# Interface mutations in a minibinder against a DUF6817 domain-containing protein

The target was a DUF6817 domain-containing protein from Actinomycetes.

Target sequence: MKDREEAERLLISLGAGDVDHPGGDLLGHLRRVAERLDEWGAGPAVRAAGLCHAAYGTDGFDHPLLDLAERPRLAGVIGPEAEALVYLYGGCDRRATYPLLSGSGPVPFRDRFTGAVREPAEGEVRAFLEITAANELDVLAHNPELAALHGPALAALFGAVRDRLSVASWRACRAQLGDINS

Starting binder sequence: MTKKEKRKLLSKMYLGMQRFDTFVGVFKANNDDDDDNEKLDKYADKFMKFIKKMIKELEKDDE

The predicted pose of the binder on its target:
């Protein structure tokens, strides 16, 4: 609770409420992602990372709310574990990494900020996928055109990694994405 | 175009870039053909570079 309020004040001060996003604005999107993760039983670090997942930019375009030099600032607000997840999420080169998410072995993540490749701990991969599911379900829930266009491929991706999703998140993916592919 | 209208356009362009990059990643995750995936990456790089240029030009006008 305390960390949540401080994180939201930070996001507001950084202009998250002024950025358009499906369902209204980026701040609203971030809040709904955090709420979904809470409903799924995610721990405090994963919930905080979900709330702040766009802090270092969104996937596909480097337009951050915070400069990477300010990582200690975010870590001071949400804790180092949550901040590391925000970095992992925002730094994920999706085009290089998503094809490698299937299966049970180590996943090589390409860091778009540095170009380096590393294999995060299994818990970090699971947290990444949980946040990804929460994010994508929110986006598609608020944009029927994107849901129709991208839903089937996302359903296939989440099905391929289902063993790394929580029971709650997998059920939510099935319920929402299994009904939109036609 | 008003400054407000330009900001809304820029926000939509940023979101569109994010969704495009994500979809390419998801497509590659579902596709076994390495030659297809390499070709798609080359087109994605060109598209992203082009859109980044457009965004940069629009942001210059706000100075």
């Amino acid at each position: 609770m305390k960390d949540r309020e401080e994180a939201e004040r930070l996001l507001i001060s950084l202009g998250a409420g002024d950025v358009d996003h499906p369902g209204g604005d980026l701040l609203g999107h971030l809040r709904r992602v955090a709420e979904r993760l809470d409903e799924w039983g995610a721990g405090p670090a994963v919930r905080a990372a979900g709330l702040c997942h766009a802090a270092y930019g969104t996937d596909g375009f480097d337009h951050p709310l915070l400069d990477l030099a300010e990582r200690p600032r975010l870590a001071g607000v949400i804790g180092p574990e949550a901040e590391a997840l925000v970095y992992l999420y925002g730094g994920c080169d999706r085009r290089a990494t998503y094809p490698l998410l299937s299966g049970s072995g180590p996943v090589p993540f390409r860091d778009r900020f540095t170009g380096a490749v590393r294999e995060p701990a299994e818990g970090e991969v699971r947290a990444f996928l949980e946040i990804t599911a929460a994010n994508e379900l929110d986006v598609l829930a608020h944009n029927p055109e994107l849901a129709a266009l991208h839903g089937p491929a996302l359903a296939a991706l989440f099905g391929a990694v289902r063993d790394r999703l929580s029971v709650a998140s997998w059920r939510a993916c099935r319920a929402q994405l299994g009904d939109i592919n036609s | 175009m008003t400054k407000k209208e330009k900001r809304k356009l820029l926000s939509k362009m940023y979101l569109g870039m994010q969704r495009f990059d994500t979809f390419v990643g998801v497509f590659k995750a579902n596709n076994d053909d390495d030659d297809d995936n390499e070709k798609l990456d080359k087109y994605a790089d060109k598209f992203m570079k082009f859109i980044k240029k457009m965004i940069k030009e629009l942001e210059k006008d706000d100075e």

All structures and outcomes described here were computed predictions, and none was tested experimentally.

## The first helix and its target-facing side chains

In step 1, p.Leu15Gly with p.Arg19Val was predicted to lose heavily on binding against the starting design, which remained the parent. In the binder's first helix, Leu15 had rested on target Pro22, while Arg19 had formed a salt bridge with target Glu136 and touched Leu146, despite lying near the positive Arg94. The variant could not be placed reliably. Smaller side chains and a helix loosened by glycine were both plausible causes.

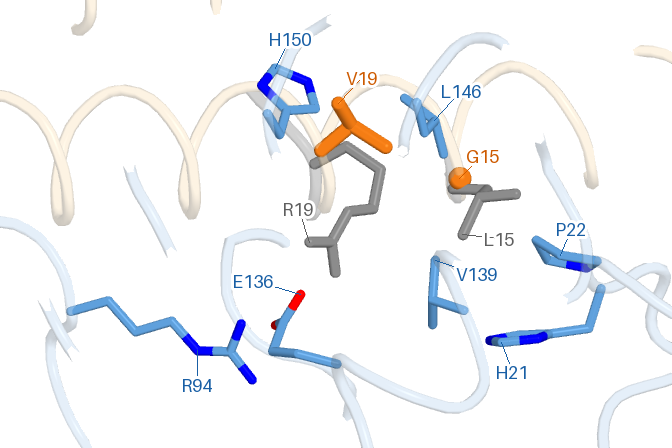
Binder p.Leu15Gly and p.Arg19Val are overlaid on the parent's pose near target Pro22, Glu136 and Leu146, with old side chains gray, new ones orange and target residues blue. In every panel, a dashed line is a polar contact in that particular model; the text goes by what most predictions agree on, which may be fewer bonds.

In step 2, with p.Tyr14Met and p.Arg19Phe, predicted recognition of the target was about equal to the parent's. Binder Met14 kept the tyrosine's contact with target Phe61 but not His63. Binder Phe19 gave up the salt bridge and lay against target Leu146 and His150. Elsewhere, the binder gained a hydrogen bond from Ser11 to the target backbone but lost packing at Phe23 and Val26. Gains and losses may have cancelled, and the parent was retained.

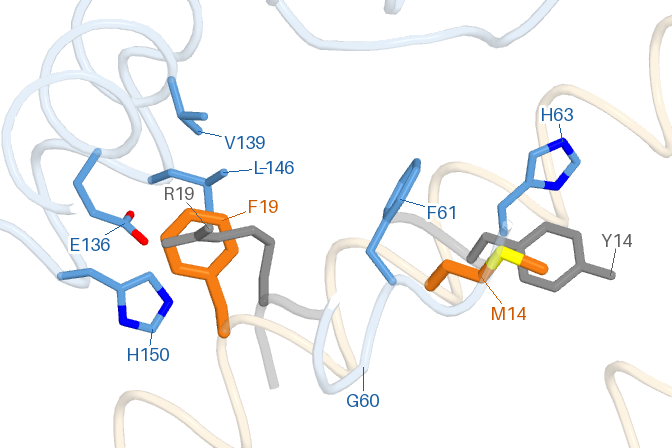
Binder p.Tyr14Met and p.Arg19Phe are shown with target Phe61, His63, Leu146 and His150.

Step 3 introduced p.Gln18Lys and p.Ala29Pro: modelled binding deteriorated sharply, and the pair was dropped. Binder Gln18 had only grazed the target's Thr58 to Gly60 loop and Arg94, and binder Ala29 had met target Tyr98. No dependable complex emerged. Lysine may have been repelled by target Arg94, and proline, which lacks a backbone amide hydrogen, may have disrupted the first helix.

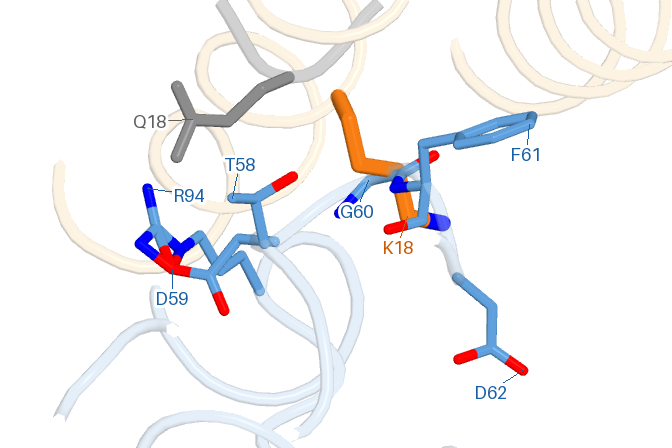
Binder p.Gln18Lys is overlaid on the parent's pose beside target Thr58, Asp59, Gly60 and Arg94.

## Around target Arg95 and the neighbouring helices

In step 4, the computed interaction between the target and the variant carrying p.Lys8Glu and p.Asp45Phe suffered. Binder Lys8, early in the first helix, had scarcely reached target Asp20, whereas Asp45, in the binder's second helix, had paired with target Arg95. The rejected variant's binding mode was uncertain. Losing that salt bridge was a reasonable explanation, although a new negative charge near target Asp20 could also have contributed.

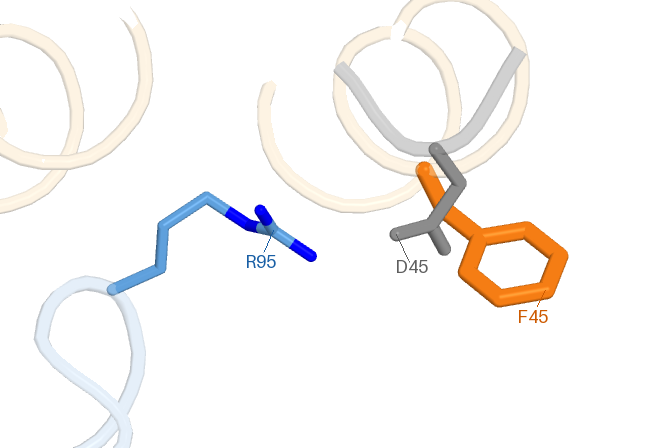
Binder p.Asp45Phe is shown with target Arg95.

With p.Leu15Ser and p.Val24Phe in step 5, the predicted interaction was weakened, and the parent stood. Binder Leu15 and Val24 had leaned on target Pro22 and Arg95, respectively, but their replacements could not be located with confidence. Serine presumably offered too little nonpolar surface, and phenylalanine may have been too bulky for the valine's place.

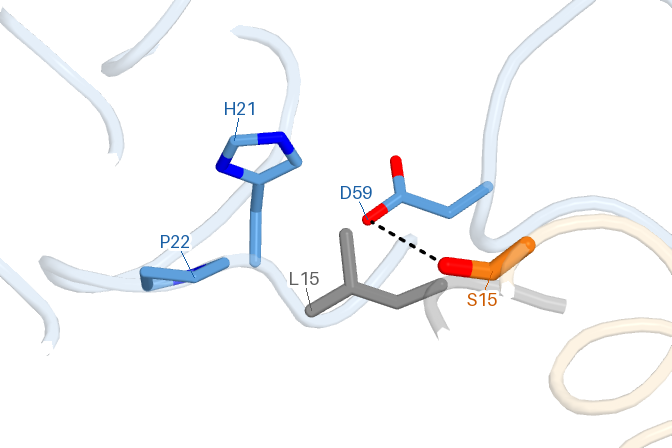
Binder p.Leu15Ser is shown with target His21, Pro22 and Asp59.

The step 6 variant, p.Gly25Asp with p.Lys28Pro, was predicted to engage the target far less strongly than the parent did, and was discarded. Binder Gly25 had lightly brushed target Arg94, Arg95, Tyr98 and Pro99. Binder Lys28 had hydrogen-bonded to the backbone of target Arg95 and lain against Pro99. Without a trustworthy pose, the causes remained conjectural: aspartate may have crowded the interface, and proline may have bent the first helix.

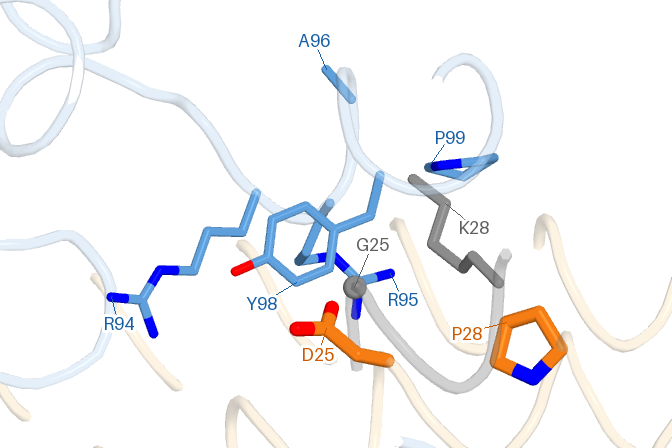
Binder p.Gly25Asp and p.Lys28Pro are shown with target Arg94, Arg95, Tyr98 and Pro99.

Against the parent, p.Lys28Tyr alone, in step 7, was expected to lose by a wide margin on binding and was not kept. Although the variant's placement was unresolved, this single mutation showed that binder position 28 mattered in itself. A rigid aromatic ring probably could not mimic a flexible lysine that ran past target Pro99 to the backbone of Arg95.

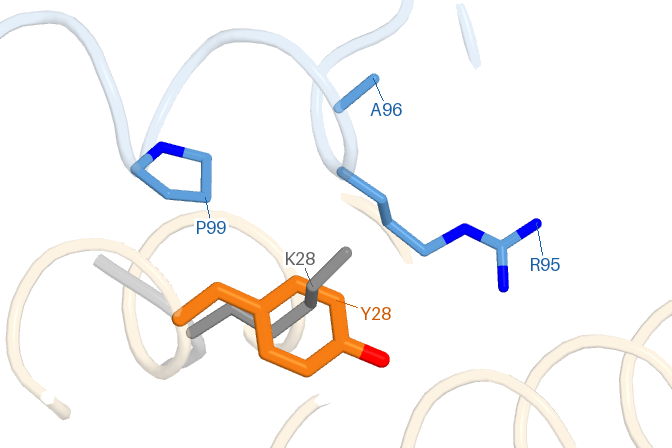
Binder p.Lys28Tyr is shown with target Arg95, Ala96 and Pro99.

In step 8, with p.Arg19Lys and p.Phe23Ile, modelled recognition was poorer than in the parent, which was retained. Binder Arg19 and Phe23, a helical turn apart, had contacted target Leu146 and His150, respectively. The new contacts could not be established. Both mutations removed a flat group, which may have reduced packing along this target helix.

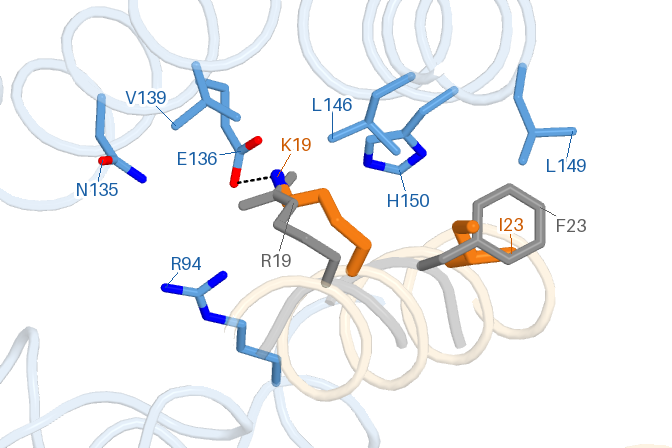
Binder p.Arg19Lys and p.Phe23Ile are shown with target Glu136, Leu146 and His150.

Step 9 combined p.Asp21Asn and p.Lys60Glu: predicted binding improved, and the variant became the parent. Binder Asp21, in the first helix, had touched target Gly60 and formed a salt bridge with Arg95. Asn21 instead hydrogen-bonded to target Asp59 and Arg95, and binder Met17 settled against target Gly60. An amide both donates and accepts hydrogen bonds, which may have suited a site between opposite charges. Binder position 60, in the second helix, had no persistent target contact before or after, but its contribution was not separated.

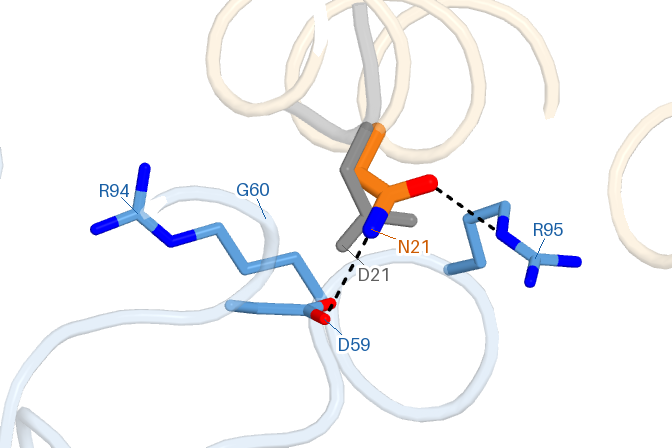
Binder p.Asp21Asn is shown with target Asp59, Gly60 and Arg95.

In step 10, the computed interaction of the p.Thr22Asp and p.Val26Ile variant with the target suffered greatly, and neither mutation was kept. Binder Thr22 had hydrogen-bonded to target Arg94, and binder Val26 had nestled among target Tyr98, Ala153, Leu154 and Leu157. No reliable arrangement was found for the variant. Isoleucine may have overfilled that hydrophobic pocket, or aspartate may have been costly to bury even beside an arginine.

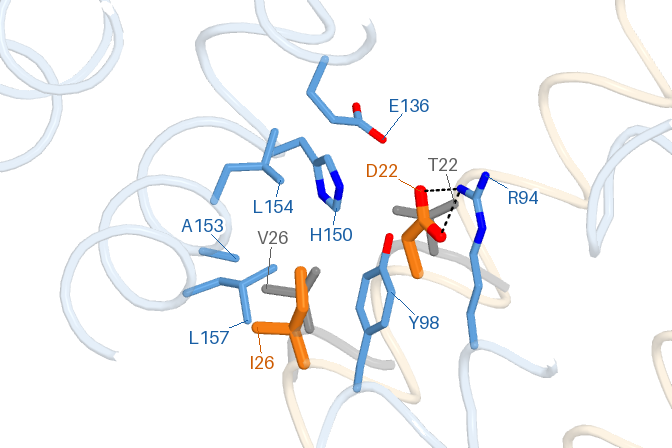
Binder p.Thr22Asp and p.Val26Ile are shown with target Arg94, Tyr98, Ala153, Leu154 and Leu157.

With p.Arg19Lys alone, in step 11, the predicted interaction was weakened, so arginine stayed. Binder Lys19 preserved the salt bridge to target Glu136 and the contact with Leu146, and still lay near Arg94, but lost the parent's contact with target His150. New packing by binder Thr22 and Ala29 on target Tyr98 and Pro99 did not compensate. The arginine's size and flat tip therefore seemed to offer something that charge alone did not.

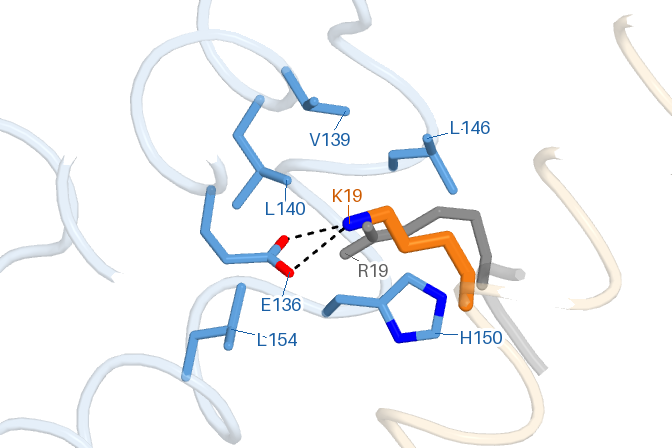
Binder p.Arg19Lys is shown with target Glu136, Leu146 and His150.

## The target's Phe61 loop and the flanking contacts

The p.Gln18Glu variant of step 12 was predicted to engage the target more strongly than the parent did, and replaced it. Binder Glu18 kept the glutamine's contacts with target Gly60 and Phe61 and added a salt bridge to Arg94. Binder Tyr14 also gained contact with target Asp62, and binder Leu15 with target His21 and Phe61. Because the side chain hardly changed shape, attraction to target Arg94 was the likely benefit, apparently outweighing repulsion from nearby target Glu136.

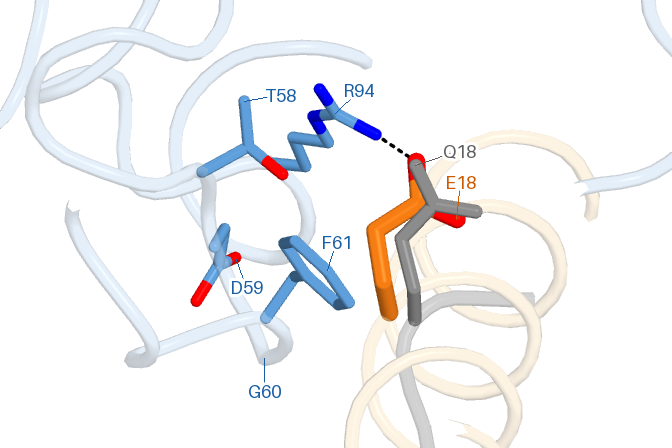
Binder p.Gln18Glu is shown with target Gly60, Phe61 and Arg94.

Against this parent, p.Phe23Gln with p.Lys28Glu, in step 13, lost substantially on predicted binding and was set aside. Binder Phe23 had covered target His150 and Leu154, whereas Gln23 hydrogen-bonded to the histidine but no longer reached the leucine. Binder Glu28 hardly met target Arg95 or Pro99 and, unlike lysine, could not donate a hydrogen bond to the backbone. Binder Asn21 also lost its packing against target Arg95. Either mutation could have driven the decline.

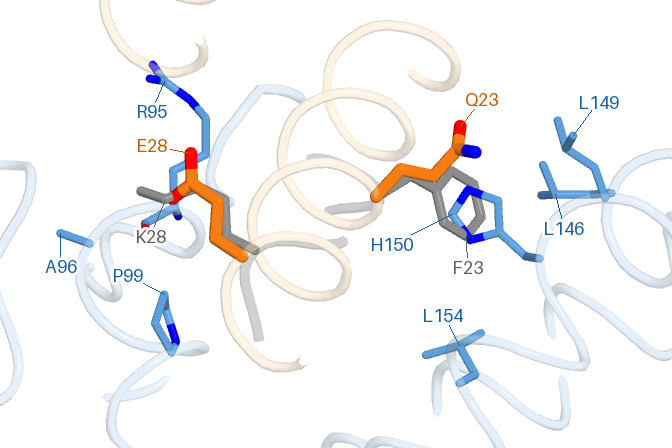
Binder p.Phe23Gln and p.Lys28Glu are shown with target Arg95, Pro99, His150 and Leu154.

In step 14, the modelled interaction between the target and the p.Leu15Phe variant was essentially unaffected. Both binder side chains touched target His21 and Pro22, but the ring exchanged contact with target Phe61 for Val139 and Leu146. One hydrophobic patch seemed to substitute for another, and leucine was retained.

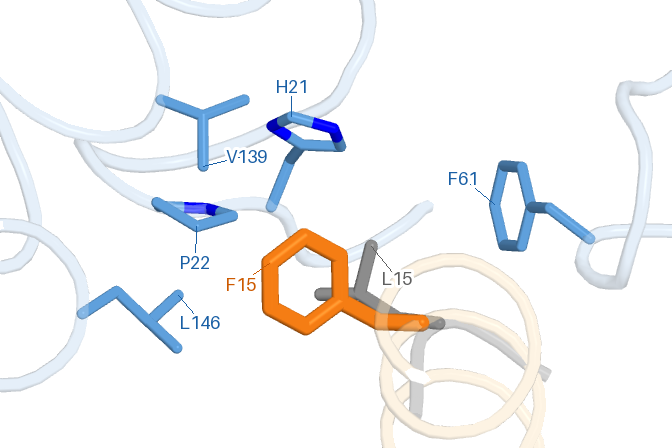
Binder p.Leu15Phe is shown with target His21, Pro22, Phe61, Val139 and Leu146.

With p.Tyr14Val and p.Asp45Leu in step 15, the predicted interaction was severely weakened, and the parent stood. Binder Tyr14 had spanned target Phe61, Asp62 and His63, of which valine reached only Phe61. Binder Leu45 touched target Arg95 but could not replace the salt bridge. Binder Leu15, Glu18 and Asn21 lost some packing too. The decline echoed step 4, where Asp45 was also removed, but neither step isolated that position.

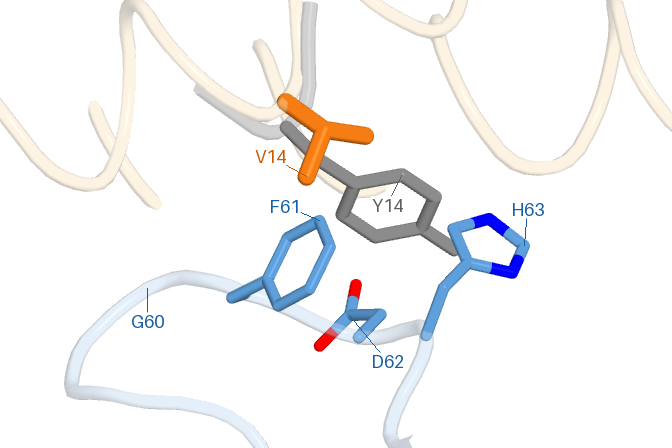
Binder p.Tyr14Val is shown with target Phe61, Asp62 and His63.

The step 16 variant, p.Ser11Leu with p.Glu18Gln, was expected to engage the target less strongly than the parent did, and was not adopted. Binder Ser11, in the first helix, had only skimmed the target, while Leu11 met target Val19 and His63. Binder Gln18 hydrogen-bonded to target Thr58 but lacked the salt bridge to Arg94, and binder Leu15 lost touch with target Pro22. Together with step 12, this pointed to the missing negative charge as the probable cause.

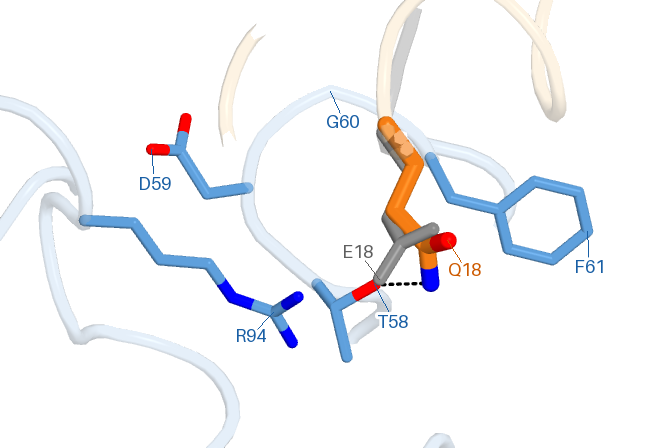
Binder p.Glu18Gln is shown with target Thr58, Phe61 and Arg94.

Step 17 paired p.Ser11His with p.Asn21Gln: computed binding improved, and both mutations were carried forward. Binder His11 rested on target Val19, which serine had hardly reached. Binder Gln21 kept the asparagine's hydrogen bonds and packing with target Asp59 and Arg95. The added contact or a better fit of the longer amide may have helped, but the two could not be distinguished.

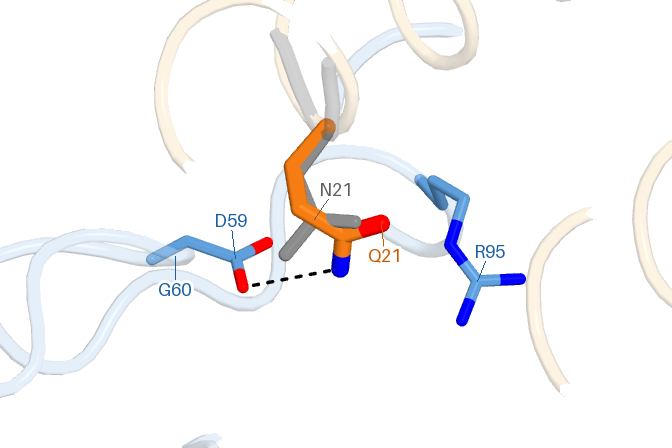
Binder p.Asn21Gln is shown with target Asp59, Gly60 and Arg95.

In step 18, p.Met17Lys with p.Glu18Asp roughly tied with the parent on predicted binding and was not kept. Binder Lys17 retained the methionine's contact with target Gly60 and added a salt bridge to Asp62. Binder Asp18 still paired with target Arg94 and touched Phe61, but traded contact with Gly60 for a hydrogen bond to Thr58. The contacts did not explain why the added polar interactions brought no net gain.

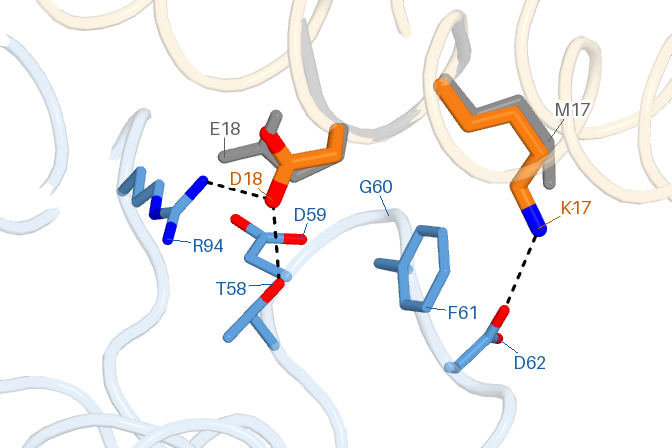
Binder p.Met17Lys and p.Glu18Asp are shown with target Thr58, Gly60, Asp62 and Arg94.

## The whole interface

The best design came from step 17 and was predicted to bind far better than the starting design. It carried p.Ser11His, p.Gln18Glu, p.Asp21Gln and p.Lys60Glu.

Final binder sequence: MTKKEKRKLLHKMYLGMERFQTFVGVFKANNDDDDDNEKLDKYADKFMKFIKKMIKELEEDDE

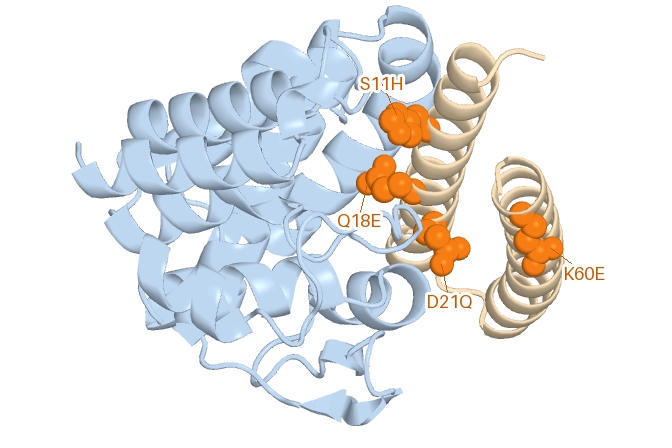
The final complex is shown with the target pale blue, the binder pale orange and the side chains that differ from the start as orange spheres.

The predictions favored a binder whose first helix carried most of the interface. They preferred an acidic side chain at position 18, facing target Arg94, and a neutral amide at position 21, between target Asp59 and Arg95. Lysine was favored at binder position 28, beside the target's Arg95 backbone. At binder position 19, arginine outperformed lysine, although phenylalanine was tolerated alongside Met14.

For packing, the predictions favored a large side chain at binder position 14 against the target's Phe61 loop, and leucine or phenylalanine at position 15 beside target His21. Evidence from paired mutations, which was less certain, supported binder His11, Thr22, Phe23, Val24, Gly25 and Val26, as well as second-helix Asp45 opposite target Arg95.

The predictions disfavored tyrosine at binder position 28. They also went against variants containing proline in the first helix, very small residues at position 15, lysine at position 18, extra bulk at positions 24 to 26, or a hydrophobic replacement for Asp45.